The binder, a nanobody, covered a surface of a bacterial zinc-binding protein where two helices lay close together. Charged side chains mingled there with small hydrophobic patches, bordered by a short loop and the two ends of the target chain. All structures and effects on binding described here came from computation, and none was measured.

Target sequence: MANTTPLVYSCSGCSDIAQITNHVAIALDRTGDAEMSCITGVGGNVPGLVKVAKSGRPLIVLDGCPMACCKSCLQERDLEPDVYVRFDELGFKKNKGKDFIPEEADRAVEIVKDIIAKSNLDVS

Starting nanobody: QVQLQESGGGLVQAGGSLRLSCAASGTSIKYAYLGWYRQAPGKEREFVATINSRGSTNYADSVKGRFTISRDNAKNTVYLQMNSLKPEDTAVYYCAVISILRKRPAYWGQGTQVTVSS

The predicted pose of the binder on its target:
């Protein structure tokens, strides 16, 4: 049977909001809701990671800001997100030189899980 | 990936109580939806109880009022308190991490035997 577990990709940037996207991707992986894969492999055209991205599995893509680096990496490989979340649109703000606090990370996990649960992904 | 280990099973007289523990390792259960399932000899594995990441619970009708699921995120552990045990509660009890999106268990423990004698 084909693997239908969604793939999740997060922003690899250094800002607190980008690091929150990474935290959320890890949480989705650990709860069994998605499989986290490597966006840098997709951006760098690493054959095995591009093959996984092109597998036909649903794509969950988490970007921190309008630059949309995570989505852009996938688009370079002719892929589009099935679920796209931009954290700046959810009220998260970029803070230079600061770490995110646990409460922000917890809130982000729950918001994204709700978004995905309301989506029309085929995860059967 | 997360590894789950149940403990606390054993032999108990009808009407008695047991407390099952499920210790998780490899990752935090903080965001996880967790559950207990059981499988009696010759039967399919059946739902017993769930607890979501916010502490909200749900129970199978057959155990409602007698069993209580709880979690302690600091100890990375989920519990099943089983009171007023009946012979029909005899089964191997499994802890599970439940995928909300897939609406099914994603990761299983190894199980612990509970035997209720009359």
């Amino acid at each position: 049977m084909a693997n239908t577990t969604p793939l999740v990709y997060s922003c690899s940037g250094c800002s607190d909001i980008a690091q929150i996207t990474n935290h959320v991707a890890i949480a989705l992986d650990r709860t069994g809701d998605a499989e986290m894969s490597c966006i840098t492999g997709v951006g760098g055209n690493v054959p095995g990671l591009v093959k996984v991205a092109k597998s036909g599995r649903p794509l969950i893509v988490l970007d921190g800001c309008p630059m949309a680096c995570c989505k852009s990496c996938l688009q370079e490989r002719d892929l589009e997100p099935d679920v796209y979340v931009r954290f700046d649109e959810l009220g998260f703000k970029k803070n230079k030189g600061k770490d995110f606090i646990p409460e922000e990370a917890d809130r982000a996990v729950e918001i994204v899980k709700d978004i995905i649960a309301k989506s029309n992904l085929d995860v059967s | 990936q997360v590894q789950l280990q149940e403990s606390g099973g054993g032999l108990v007289q009808a009407g008695g109580s047991l407390r099952l523990s499920c210790a998780a390792s490899g990752t935090s259960i903080k965001y996880a939806y967790l559950g207990w399932y059981r499988q009696a000899p010759g039967k399919e594995r059946e739902f017993v109880a769930t607890i979501n990441s916010r502490g909200s619970t749900n129970y199978a009708d057959s155990v409602k009022g007698r069993f209580t699921i709880s979690r302690d995120n600091a100890k990375n552990t989920v519990y099943l308190q089983m009171n007023s045990l009946k012979p029909e509660d005899t089964a191997v009890y499994y802890c599970a991490v439940i995928s909300i999106l897939r609406k099914r268990p994603a990761y299983w423990g190894q199980g612990t035997q509970v035997t209720v004698s009359s």

Residues are numbered sequentially along each chain, without an antibody numbering scheme. At the start, the binder's CDR1 lay across the helices, CDR2 reached target Glu110, and CDR3 ran past target Gly32 and Asp33 toward the chain ends. Each candidate was made from the best design so far, the parent, and compared with it.

The first candidate, I100N+Y107K, left predicted affinity about the same. In CDR3, Ile100 had made a backbone hydrogen bond to target Asp33, which the asparagine only grazed. Binder Tyr107 had bonded to the backbone of target Asp29 and rested against Gly32, while the lysine found no lasting partner. Those contacts seemed dispensable in this setting, and the parent was retained.

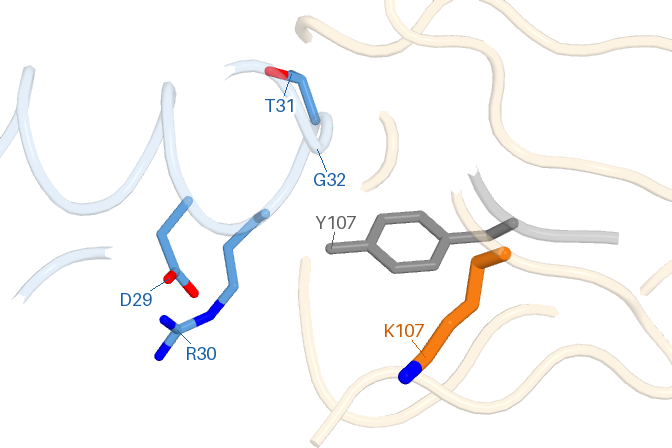
Y107K is shown with the old side chain in gray, the new one in orange, and target Asp29, Arg30, Thr31 and Gly32 in blue. The close-ups each come from a single predicted structure, whose polar contacts are dashed; the text counts only contacts that most of the models share.

With A32Q in CDR1, predicted affinity fell sharply. The alanine had only brushed target Thr31, and with glutamine the binder could not be placed reliably. There may have been too little room for a longer side chain, so that even a lightly engaged position was sensitive.

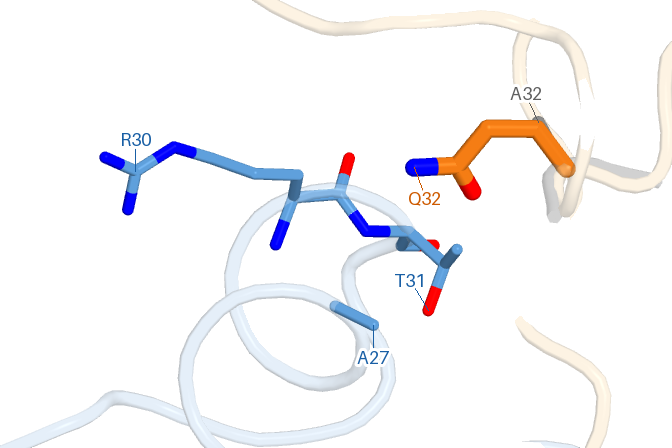
A32Q is laid onto the parent's pose beside target Ala27, Arg30 and Thr31.

Y31E made the nanobody far less likely to bind, by the model. Tyr31 in CDR1 had bridged the target's helices, hydrogen-bonding to His23 and Asp106 and packing against both, as well as Ala27 and Val109. Its backbone also bonded to target Lys113. The glutamate variant had no dependable pose, plausibly because it lost the ring and brought a negative charge near target Asp106.

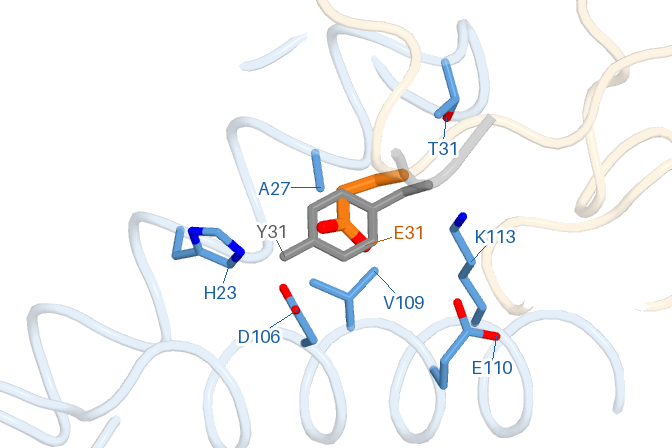
Y31E is shown among target His23, Ala27, Asp106, Val109 and Lys113.

The CDR2 pair S53R+R54Y was predicted to diminish binding. Binder Ser53 had hydrogen-bonded to target Glu110, whereas Arg54 had no consistent contact in this parent. The variant's placement was uncertain. An arginine near a glutamate looks attractive, but it may not have fitted where serine did, and neither mutation was tested alone.

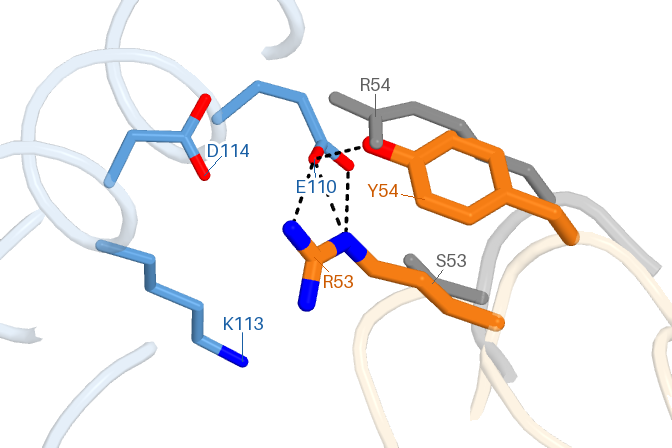
S53R+R54Y is shown with target Glu110, Lys113 and Asp114.

A32Y lowered predicted affinity greatly. As with glutamine, the alanine's light touch on target Thr31 gave way to a complex that could not be modelled with confidence. Two larger side chains of different chemistry had behaved alike, suggesting a limit on size. The starting design remained the parent.

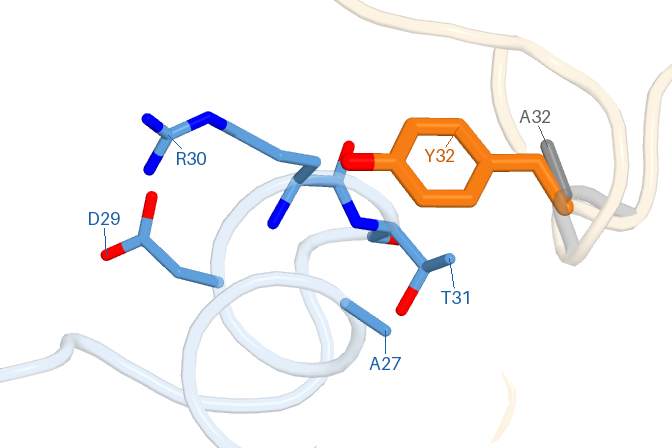
A32Y is laid onto the parent's pose near target Ala27, Asp29, Arg30 and Thr31.

A32S+L101V was predicted to boost binding. Binder Ser32, still small, skimmed target Thr31 as alanine had. In CDR3, Leu101 had packed against target Asp33, Ile116 and Ala117, with a backbone bond to Asp33; the shorter valine lay against Pro6, Asp33 and Val123.

Elsewhere, binder Ser53 gained a hydrogen bond to target Lys113, binder Arg102 gained one to target Thr4, and binder Ile100 settled against target Asp33, while binder Val97 left target Thr31. CDR3 may have seated itself better, but the benefit could not be assigned to either mutation. Both were carried forward in the new parent.

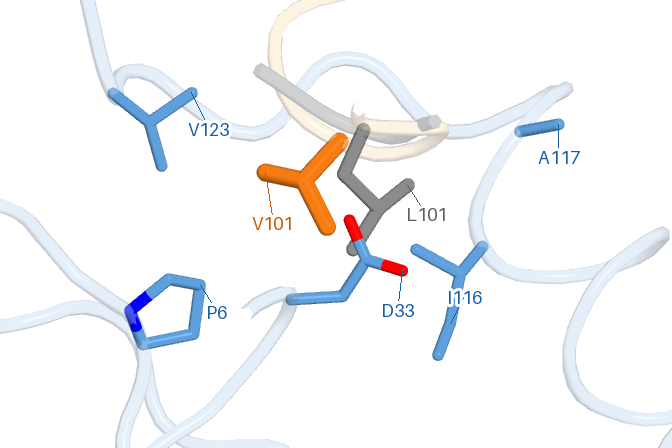
L101V is shown with target Pro6, Asp33, Ile116, Ala117 and Val123.

Predicted affinity dropped steeply with Y31R. The tyrosine had still bonded to target His23 and Asp106 and packed against Ala27 and Val109, while arginine yielded no trustworthy pose. Since both charges had now fared badly here, the site probably favored an aromatic ring tipped with a hydroxyl.

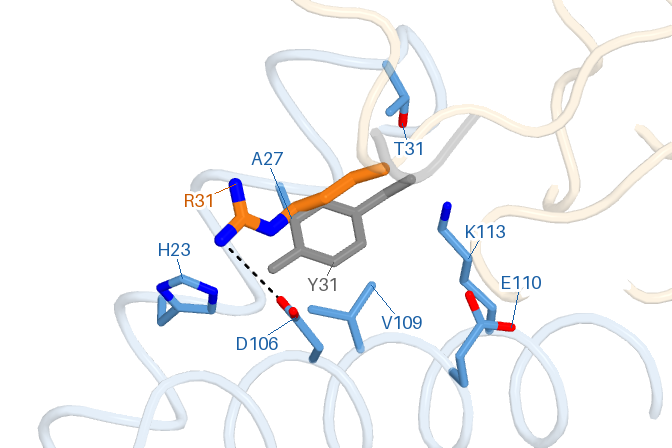
Y31R is shown among target His23, Ala27, Asp106, Val109 and Lys113.

The candidate carrying K103R in CDR3 was much less likely to bind, by the model. Lys103 had hydrogen-bonded to the backbone of target Ala117, and the arginine variant could not be positioned with confidence. The charge was unchanged, so arginine's broader tip may have mattered, but the contacts did not explain so large a loss.

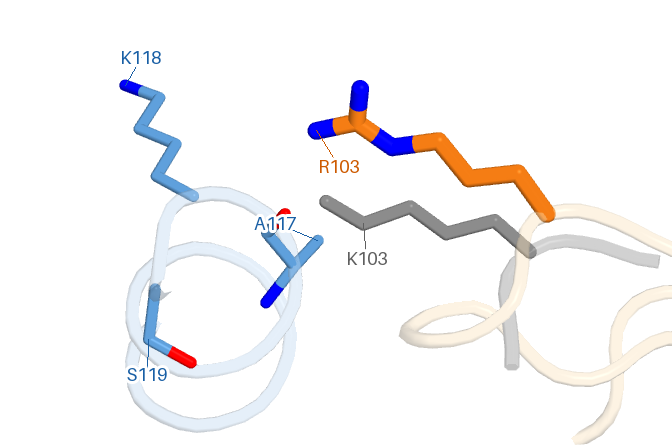
K103R is laid onto the parent's pose beside target Ala117, Lys118 and Ser119.

With Y33D in CDR1, predicted affinity rose sharply. The tyrosine had leaned against target Lys113, whereas the aspartate formed a salt bridge with it. Giving that lysine an opposite charge was the likeliest source of the gain. In CDR3, Val101 also gained a backbone bond to the target's own Asp33, and Arg104 lost its bond to the backbone of target Ser124. This candidate became the parent.

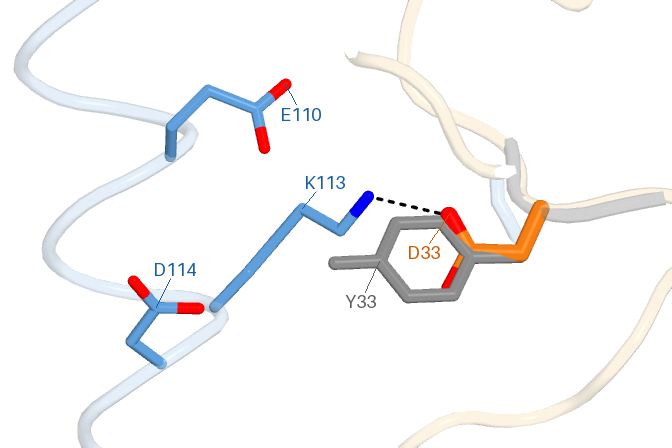
Y33D is shown with target Glu110, Lys113 and Asp114.

S99R+I100F was predicted to diminish binding severely. In CDR3, Ser99 had hydrogen-bonded to target Asp33; arginine bonded to the backbone of target Gly32 and pressed against both residues. Phenylalanine kept the contacts of binder Ile100 with target Asp33, Lys113 and Ile116 and added Leu28 and Thr31, and binder Arg104 regained its bond to target Ser124.

However, binder Arg54 lost a salt bridge that it made to target Asp114 in the parent, and binder Val101 no longer packed against target Pro6 and Asp33. The added bulk may have bought local contacts at the expense of the wider fit, and the pair was dropped.

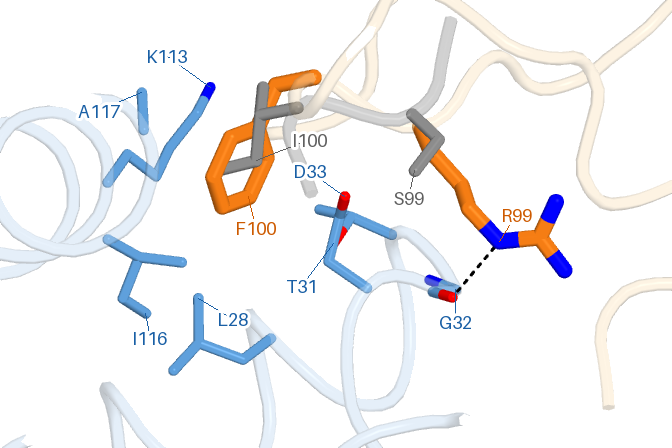
S99R+I100F is shown with target Leu28, Thr31, Gly32, Asp33, Lys113 and Ile116.

T27I made binding less likely, by the model. Thr27 in CDR1 had rested against target Arg30, but isoleucine only grazed that residue and Thr31. Binder Ser28 gained a backbone-to-backbone bond with target Arg30 and binder Lys103 packed against target Ala117, while binder Val101 lost its backbone bond to target Asp33. The smaller, polar threonine perhaps suited this charged edge better, and it stayed.

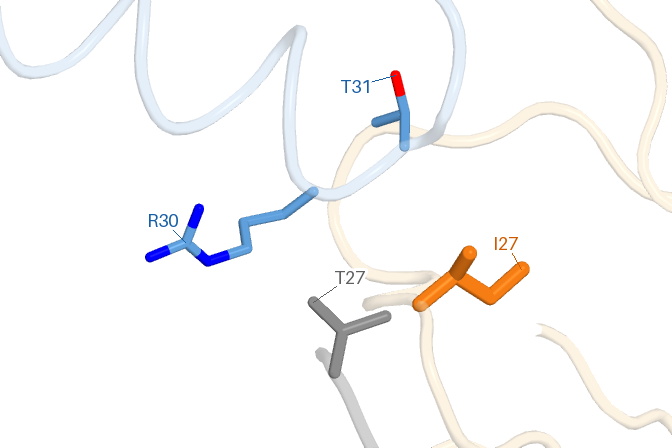
T27I is shown beside target Arg30 and Thr31.

Predicted affinity held roughly steady with K30R in CDR1. Arginine made a salt bridge to target Asp106 just as lysine had, suggesting that positive charge mattered more here than exact shape. The parent kept its lysine.

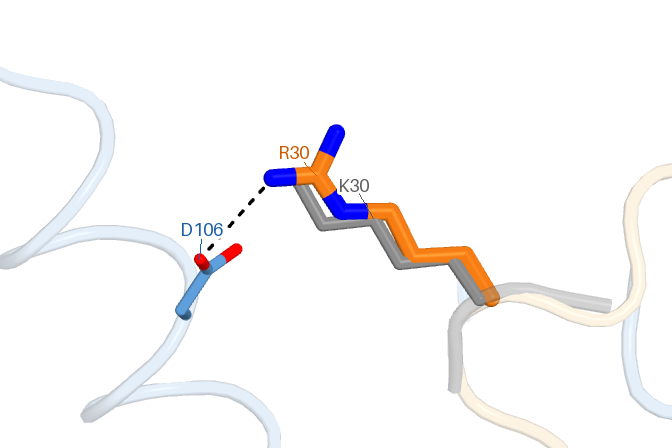
K30R is shown with target Asp106.

R102W in CDR3 brought a fall in predicted affinity. Arginine had hydrogen-bonded to target Thr4 and the backbone of Val123, linking the two ends of the target chain, and had also packed against Val123. Tryptophan kept only the packing, which apparently could not make up for the polar bonds. The mutation was not kept.

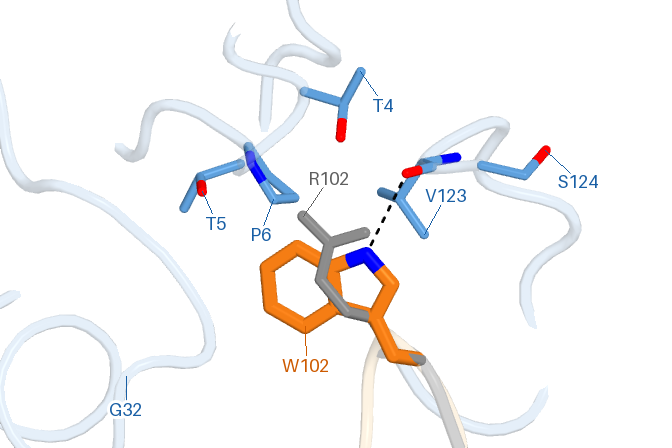
R102W is shown with target Thr4, Thr5, Pro6, Gly32, Val123 and Ser124.

The CDR1 pair K30H+D33Q was far less likely to bind than the parent, by the model. Histidine reduced the salt bridge with target Asp106 to a hydrogen bond, and glutamine lost the bridge to target Lys113 without finding another stable contact. Binder Ile100 also left target Ile116, and binder Arg102 lost its bond to the backbone of target Val123. Removing both charge pairs probably drove the decline, though their shares could not be separated. The parent stood.

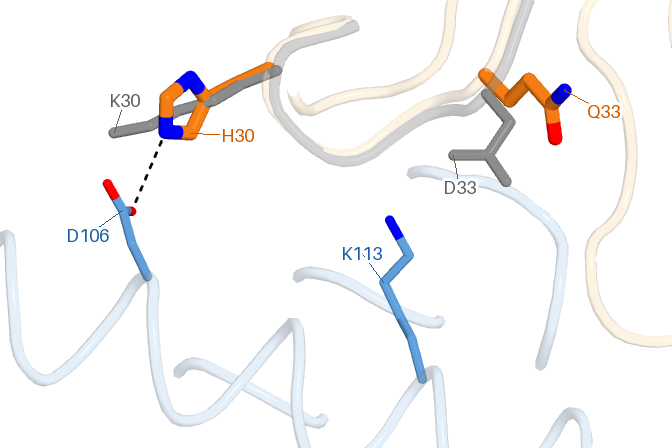
K30H+D33Q is shown with target Asp106 and Lys113.

S99N raised predicted affinity and was kept. The serine's hydrogen bond to target Asp33 gave way to one from asparagine to the backbone of target Gly32. Binder Val101 moved from target Asp33 and Val123 to Leu121 and Asp122, and binder Arg102 also came against Asp122. Arginine at position 99 had reached Gly32 too, in a pair that fared poorly, so that bond was no guarantee. Asparagine may have supplied it compactly enough to let the loop settle against the target's tail.

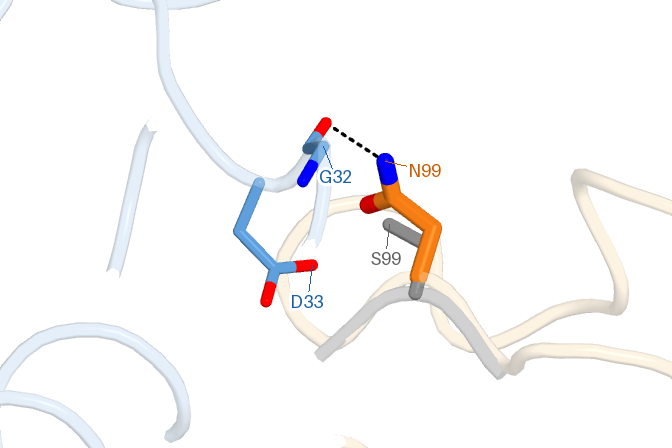
S99N is shown beside target Gly32 and Asp33.

The best design overall carried A32S+Y33D+S99N+L101V. It was far more likely to bind than the starting nanobody, by the model, and its interface was predicted with confidence.

Final sequence: QVQLQESGGGLVQAGGSLRLSCAASGTSIKYSDLGWYRQAPGKEREFVATINSRGSTNYADSVKGRFTISRDNAKNTVYLQMNSLKPEDTAVYYCAVINIVRKRPAYWGQGTQVTVSS

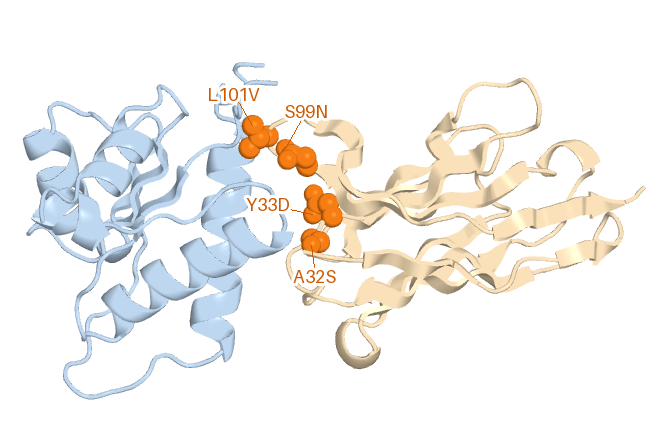
The whole final complex is shown with the target in pale blue, the binder in pale orange, and the side chains changed by A32S+Y33D+S99N+L101V as orange spheres.

Against this target, the predictions favored a binder with Tyr31 spanning the helices at target His23 and Asp106, flanked by complementary charges: lysine or arginine at binder position 30 for target Asp106, and aspartate at binder position 33 for target Lys113. They also favored a small residue at binder position 32 and threonine over isoleucine at 27. In CDR2, the best design used Ser53 to bond with target Glu110 and Lys113, and Arg54 to pair with target Asp114.

In CDR3, the favored arrangement set Asn99 at the backbone of target Gly32, with modest hydrophobic side chains at 100 and 101, although asparagine was tolerated at 100 in an early pair. Binder Arg102 and Lys103 offered hydrogen bonds to target Thr4 and the backbone of Ala117, respectively. On the binder, the predictions disfavored a charge in place of Tyr31, bulk at 32, and the paired changes that enlarged 99 and 100, replaced 53 and 54, or neutralized 30 and 33. They also weighed against tryptophan at 102 and even the seemingly mild change to arginine at 103.